User: The target is an SRPBCC family protein from Georgenia: MRRALPVPAAAAFGLLTDLAGHHRWIPLTRTDAPPAPPRPGDLLTAVTAGVLPDRMVVTEVRAPAGDTAGVLRVRKEGPLLLGPVTIAVEPAGHDRCTVRWTEEVWLRGPLPRPLTRLLLAPTLEAMTAVALRWVARHLDERRAG

The starting binder is: SNIDLEKLSDEDAVLAIESSQFVIIGFMKDVAAKPDDVPEEDLDFLRQLDKQDGDEFPKIVEESKEKIRALHKKYGLPPPN

Structure prediction before any mutation:
Amino acid sequence: MRRALPVPAAAAFGLLTDLAGHHRWIPLTRTDAPPAPPRPGDLLTAVTAGVLPDRMVVTEVRAPAGDTAGVLRVRKEGPLLLGPVTIAVEPAGHDRCTVRWTEEVWLRGPLPRPLTRLLLAPTLEAMTAVALRWVARHLDERRAG
Amino acid sequence: SNIDLEKLSDEDAVLAIESSQFVIIGFMKDVAAKPDDVPEEDLDFLRQLDKQDGDEFPKIVEESKEKIRALHKKYGLPPPN
Repeated sequence: MRRALPVPAAAAFGLLTDLAGHHRWIPLTRTDAPPAPPRPGDLLTAVTAGVLPDRMVVTEVRAPAGDTAGVLRVRKEGPLLLGPVTIAVEPAGHDRCTVRWTEEVWLRGPLPRPLTRLLLAPTLEAMTAVALRWVARHLDERRAG
Repeated sequence: SNIDLEKLSDEDAVLAIESSQFVIIGFMKDVAAKPDDVPEEDLDFLRQLDKQDGDEFPKIVEESKEKIRALHKKYGLPPPN
């Protein structure tokens, strides 16, 4: 998923990497994560619909600097969802940025990984699209206020 | 995906996500009933998940599939697989 945001890359990165606050952007989700800023090796669990834990480890954190993109990478470690998630925040001038949120996730079990990635991809893309829509609305409300 | 965001109302976007989450959880429970490839450490969690919803959860999953079909029709999308 990709979306332009009307804020500096550092501001968007700070908001999107506040992992304890991700429940604000993703429906039916509670998060148990360390306070920002995230560090490599940090563990977090998201619980979906009150029933499905989704364990993750932070694998890379790089703040944006100048024209260099900020990057957060996490890896889903189960119980059922596996694979890398990347949030990249690319500067687009000093007061704008572009966010790219990519989930390459598969389902643990007897089915082939490429098939389960194909089955999950529409839902995960919709989740990231809605999350970025809510983030953009939050930023618009701050500018208006 | 900008076109999709502009077409979906906020309510329909939430409905799509919540319904899709229930469908995927229903599929994952089916995997737990077939424990061949599930690590031992995760089997107890999946068994607990299966016990939490009783008879109501399969109905929620079927209702969620119907909601997703209805959203695809409403927005002119092909039926989901």

Model: Every structure and effect on binding described here comes from computation, not experiment.

User: In which direction do valine in place of binder Leu8 and alanine in place of Gln52 push predicted binding?

Model: These loop and helix 2 positions have no assignable contacts, since the starting binder has no reliable placement on the target. Predicted binding goes downward. The mutant cannot be placed either, leaving the cause unclear, and the start remains the current lead.

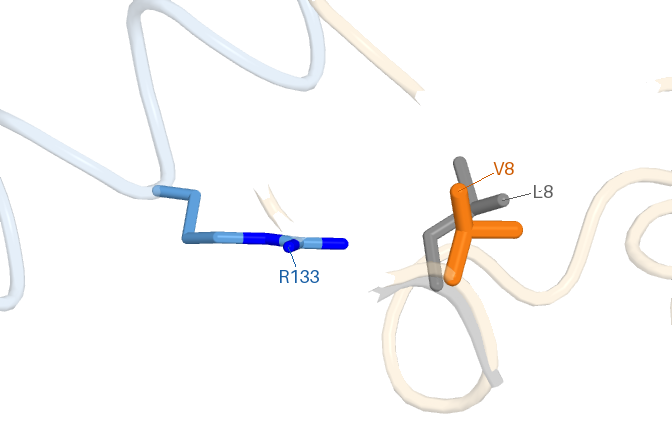
Valine in place of Leu8 is shown with target Arg133, with the old side chain gray, the new one orange and the target blue. Each close-up shows one of several predicted models, with close polar atoms joined by dashes; the text follows the consensus of the predictions, so the two can differ.

User: Would tyrosine in place of Leu5, in the binder's opening loop, likely compromise its hold?

Model: Leu5 has no established partners, and the predicted hold stays about the same. Tyr5 rests against target Ala126 and makes a backbone hydrogen bond to target Arg133, but is not kept.

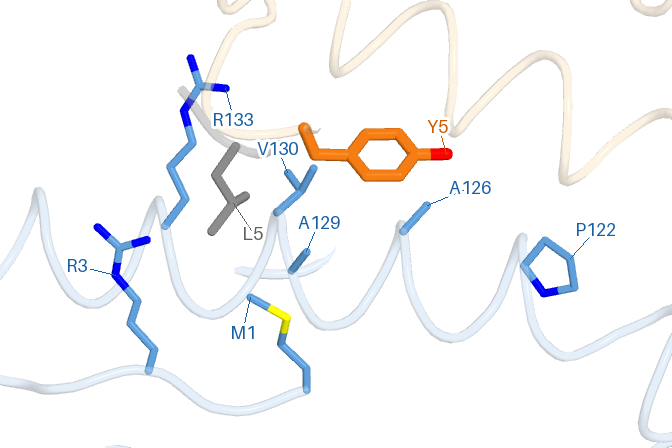
Tyrosine in place of Leu5, with target Pro122, Ala126 and Arg133.

User: Rank valine in place of Glu18 plus aspartate in place of Gln21 against the current lead.

Model: Both lie in binder helix 1, with unknown contacts. The lead is predicted to bind more strongly. The mutant's position is also uncertain, so neither mutation can be singled out.

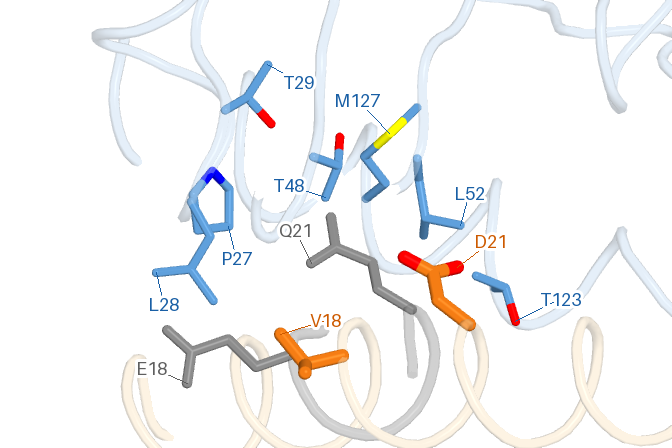
Valine and aspartate in place of Glu18 and Gln21, with target Leu28, Thr48 and Thr123.

User: Which way do threonine in place of Ser9 and serine in place of Met28 move things?

Model: The partners of these binder residues, in the loop and helix 1, are unresolved. Predicted binding stays put. No dependable arrangement emerges, and neither mutation is retained.

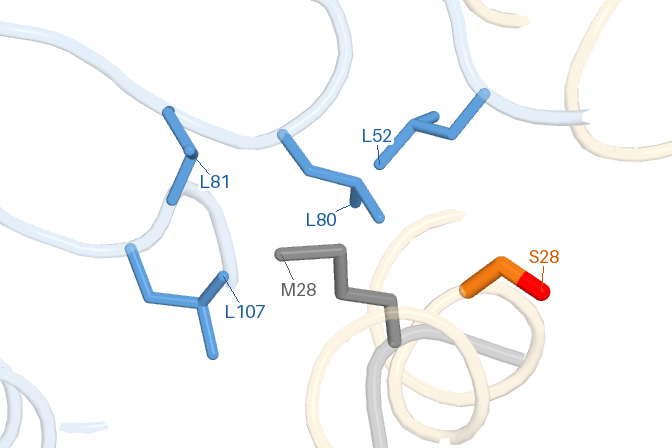
Serine in place of Met28, with target Leu52, Leu80 and Leu107.

User: Would isoleucine in place of Ser1 and glutamine in place of Asp10 likely loosen the hold?

Model: Contacts are undefined here too, at the binder's tip and in helix 1. Yes, the modelled hold weakens, with no trustworthy structure to explain why.

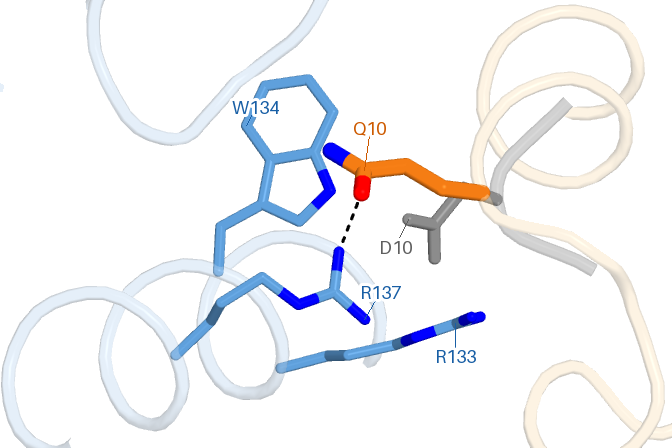
Glutamine in place of Asp10, with target Arg133, Trp134 and Arg137.

User: Which is predicted to bind more strongly, the current lead or a mutant with isoleucine in place of Gln21?

Model: Gln21 has no defined contacts. The mutant is predicted to be far stronger and becomes the lead. Ile21 nestles against target Thr48, Ala49 and Leu52. A branched hydrocarbon probably suits this largely nonpolar patch better than a polar amide, anchoring helix 1.

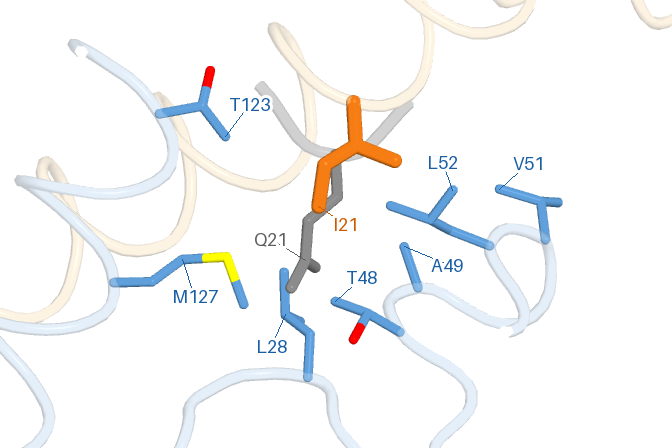
Isoleucine in place of Gln21, with target Thr48, Ala49 and Leu52.

User: Where do tyrosine in place of Phe45 and valine in place of Leu49 take predicted binding?

Model: In binder helix 2, Phe45 lies against target Pro53, Pro79 and Leu80, while Leu49 grazes target Val51. Computed binding hardly moves, so the lead stands. Tyr45 keeps both prolines and Val49 has no lasting contact, suggesting the lost interactions matter little.

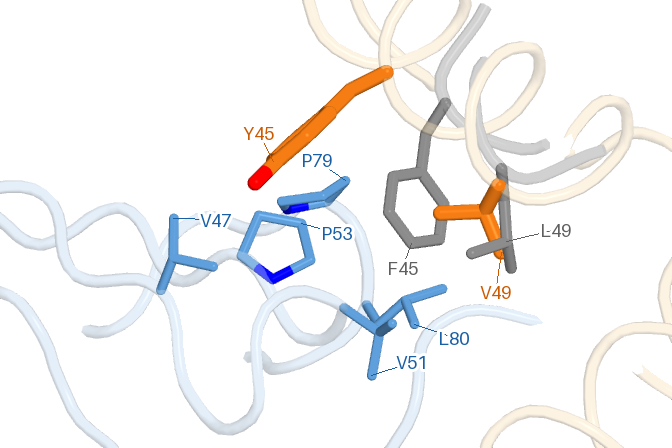
Tyrosine and valine in place of Phe45 and Leu49, with target Val51, Pro53 and Pro79.

User: Would leucine in place of Asp42 likely compromise the hold?

Model: Asp42, in binder helix 2, forms a salt bridge with target Arg108. Weakening is unlikely; the predicted hold tightens, and this mutant becomes the lead. Leu42 meets target Leu80, while binder Pro39, Leu49 and Gln52 gain contacts. Nonpolar packing may be worth more here than a charge pair competing with water.

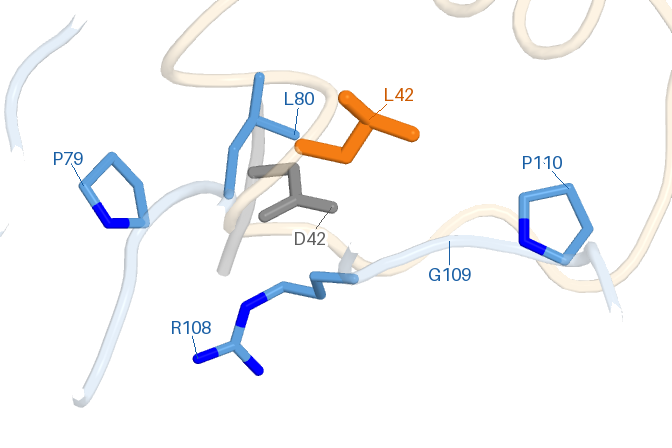
Leucine in place of Asp42, with target Leu80 and Arg108.

User: Rank glutamate in place of Ser20 plus tyrosine in place of Glu41 against the current lead.

Model: Ser20, in helix 1, hydrogen-bonds to target Thr123, and Glu41, in helix 2, pairs with target Arg108. The lead is predicted to bind far more strongly. Glu20 only brushes that threonine. Tyr41 gains packing and hydrogen bonds to the target backbone but forfeits the salt bridge, and binder Val31 loses its packing. Either mutation could be responsible.

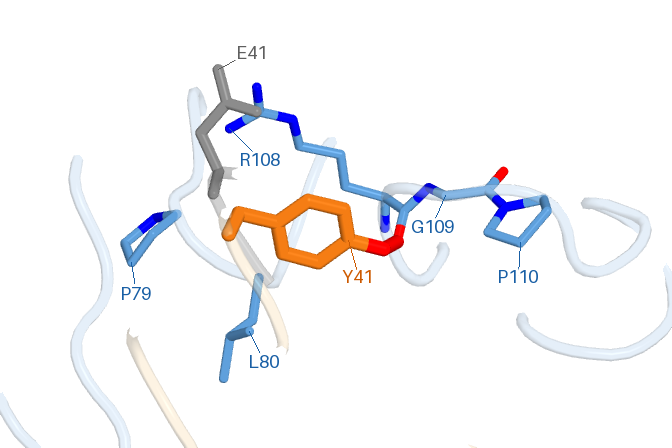
Tyrosine in place of Glu41, with target Leu80, Arg108 and Gly109.

User: In which direction do lysine in place of Ile21 and glutamine in place of Phe27 push the prediction?

Model: Along binder helix 1, Ile21 touches target Ala49 and Thr123, and Phe27 touches target Leu111 and Leu119. Predicted binding drops sharply. The mutant has no credible placement, plausibly because charged and polar groups replace ones suited to burial.

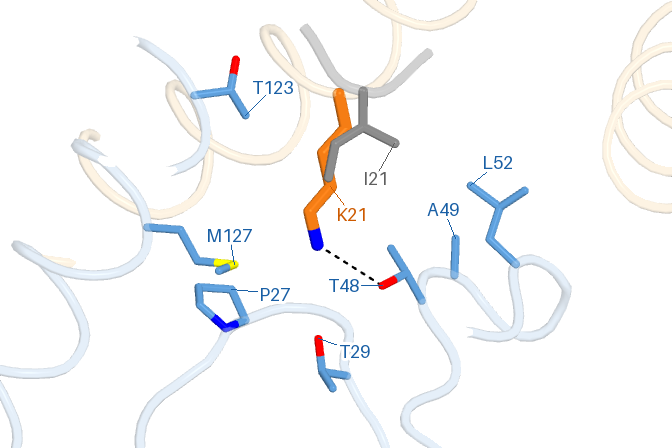
Lysine in place of Ile21, with target Ala49, Leu52 and Thr123.

User: Would tryptophan in place of Leu8 and tyrosine in place of Asp53 likely weaken the hold?

Model: Leu8's backbone hydrogen-bonds to target Arg133, and Asp53, in helix 2, skims target Val51. The hold is expected to tighten, so both mutations are carried forward. Trp8 preserves the backbone bond, Tyr53 and binder Ile25 press against target Val51, and binder Glu6 pairs with target Arg3. Covering that valine may help, though the mutations' effects cannot be separated.

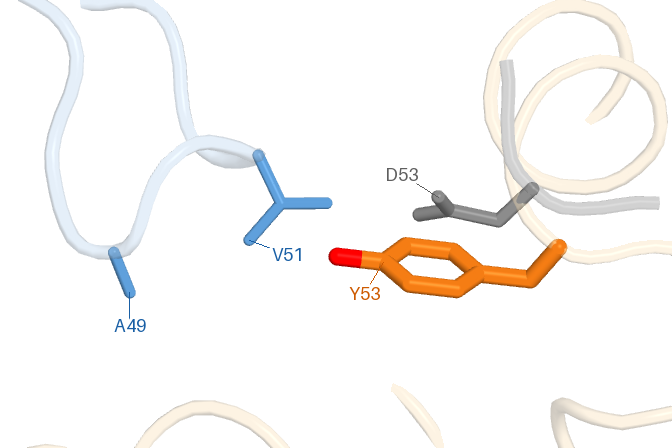
Tyrosine in place of Asp53, with target Ala49 and Val51.

User: How does leucine in place of Ser9 plus valine in place of Phe27 rank against the current lead?

Model: Ser9 lightly touches target Arg133, and Phe27 sits against target Leu111 and Leu119. The designs look equivalent in the predictions, so the lead stays. Both new residues only graze those partners. A new contact between binder Phe45 and target Leu52 may compensate.

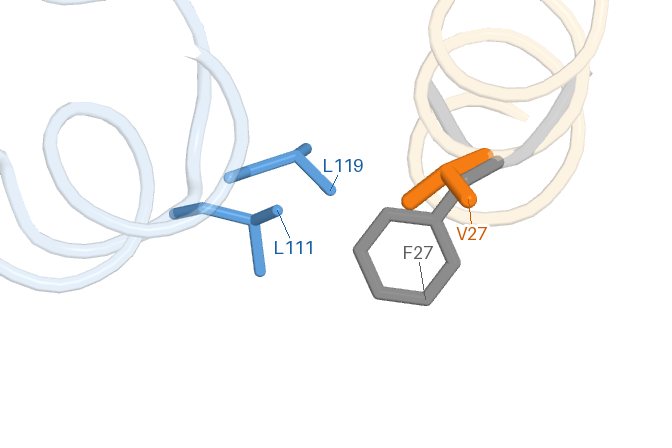
Valine in place of Phe27, with target Leu111 and Leu119.

User: Which way does predicted binding go with proline in place of Glu6 and methionine in place of Ile17?

Model: Glu6, in the loop, pairs with target Arg3; Ile17, in helix 1, fits among target Leu28, Ala126, Met127 and Val130. Predicted binding falls steeply. Pro6 loses the salt bridge, Met17 reaches only target Pro27 and Met127, and binder Ser20 loses its hydrogen bond. Lost charge pairing and poorer fit may both contribute.

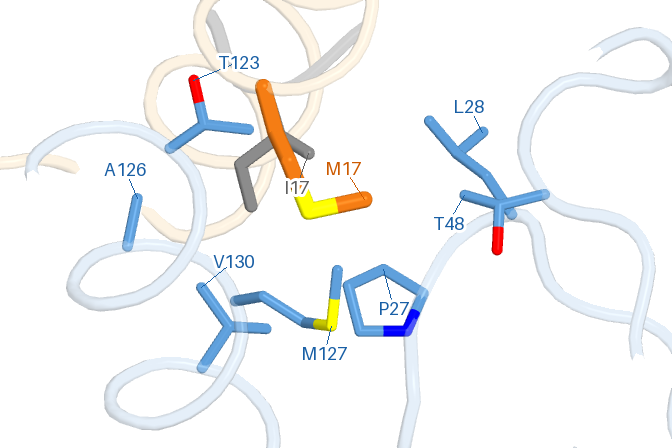
Methionine in place of Ile17, with target Pro27, Leu28 and Met127.

User: Would glutamate in place of Ile21 and valine in place of Phe45 likely compromise the hold?

Model: Ile21 currently contacts target Ala49, and Phe45 spans target Val51, Pro53 and Leu80. Yes, the predicted hold is much weaker. Glu21 makes only glancing contacts, and Val45 reaches just target Pro79. A charge in a nonpolar patch and the missing ring are both plausible causes.

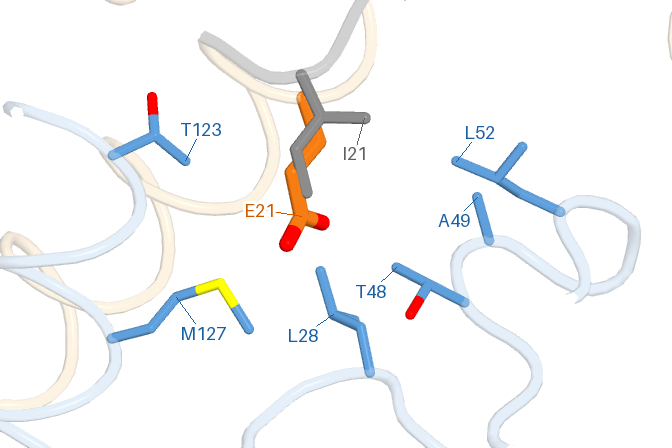
Glutamate in place of Ile21, with target Leu28, Thr48 and Met127.

User: Rank tyrosine in place of Asp10 plus methionine in place of Phe45 against the current lead.

Model: Asp10 forms salt bridges with target Arg133 and Arg137 and hydrogen-bonds to target Trp134; Phe45 sits as before. The lead is far stronger in the predictions. Tyr10 trades those polar bonds for packing against target Val130 and Trp134, while Met45 meets target Pro53, Pro79 and Leu80. The lost negative charge is a likely cost, though it is not isolated.

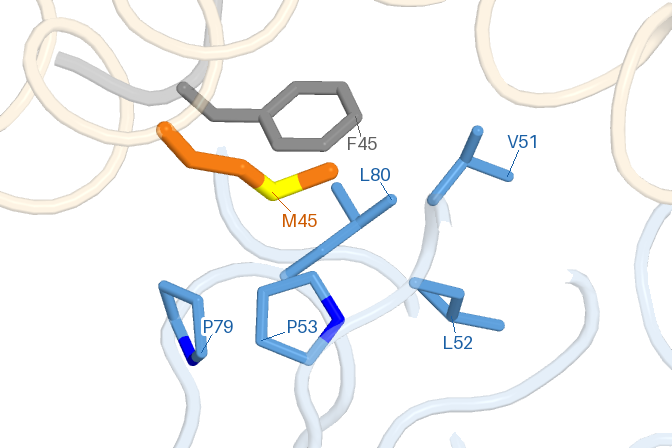
Methionine in place of Phe45, with target Pro53, Pro79 and Leu80.

User: In which direction does phenylalanine in place of Ala16 push predicted binding?

Model: Ala16, in binder helix 1, has no persistent partner. Modelled binding stays level, and the lead is unchanged. Phe16 reaches target Pro122 and Ala126, so added contact does not guarantee a gain.

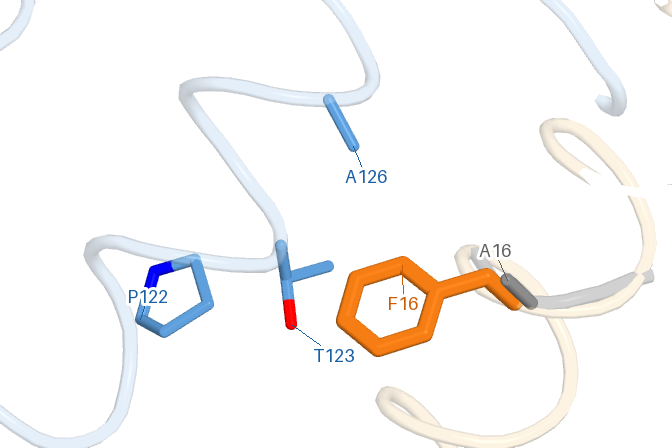
Phenylalanine in place of Ala16, with target Pro122, Thr123 and Ala126.

User: Would phenylalanine in place of both Leu5 and Ala16 likely loosen the hold?

Model: Leu5 touches target Ala126 and bonds through its backbone to target Arg133; Ala16 remains unengaged. The predicted hold tightens, making this the lead. Phe5 keeps those contacts and adds target Pro122 and Glu125, which binder Ser1 also engages. Phe16 again meets target Pro122 and Ala126. Since Phe16 alone changes little, Phe5's broader packing probably makes the difference, though it may need Phe16 alongside.

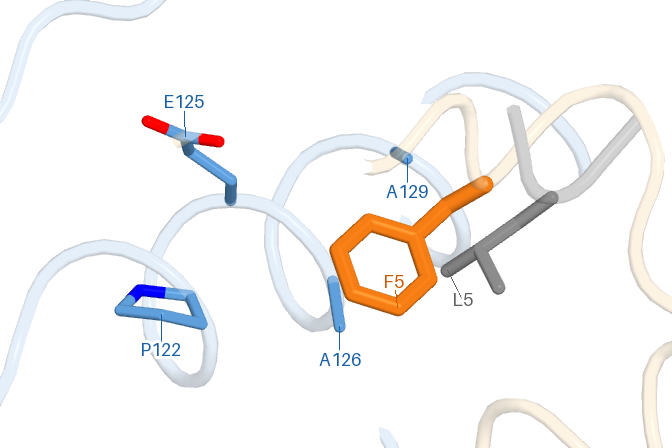
Phenylalanine in place of Leu5, with target Pro122, Glu125 and Ala126.

User: Which design is best overall, and what does this target want?

Model: The best carries Phe5, Trp8, Phe16, Ile21, Leu42 and Tyr53, and is predicted to bind far better than the start: SNIDFEKWSDEDAVLFIESSIFVIIGFMKDVAAKPDDVPEELLDFLRQLDKQYGDEFPKIVEESKEKIRALHKKYGLPPPN

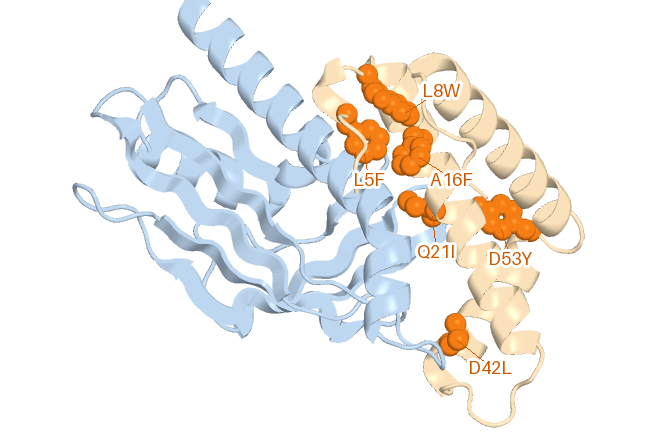
The final complex, with the target pale blue, the binder pale orange and side chains that differ from the start as orange spheres.

The predictions favor a nonpolar face on binder helix 1, with branched side chains at 17 and 21 against target Leu28, Thr48, Leu52 and Met127. Ile21 has the clearest support. On helix 2, they favor leucine over aspartate at 42, although its direct contact does not persist in the final model, and a ring at 45. Aromatic pairs at binder positions 5 and 16, and at 8 and 53, also help, while 27 appears to tolerate a smaller nonpolar residue.

Around this core, the favored binder keeps acidic Glu6, Asp10 and Glu41 facing target arginines, and small, polar Ser20 beside target Thr123. The predictions argue against charge at 21, bulk at 20 and removing those acids, though each warning rests on paired mutations.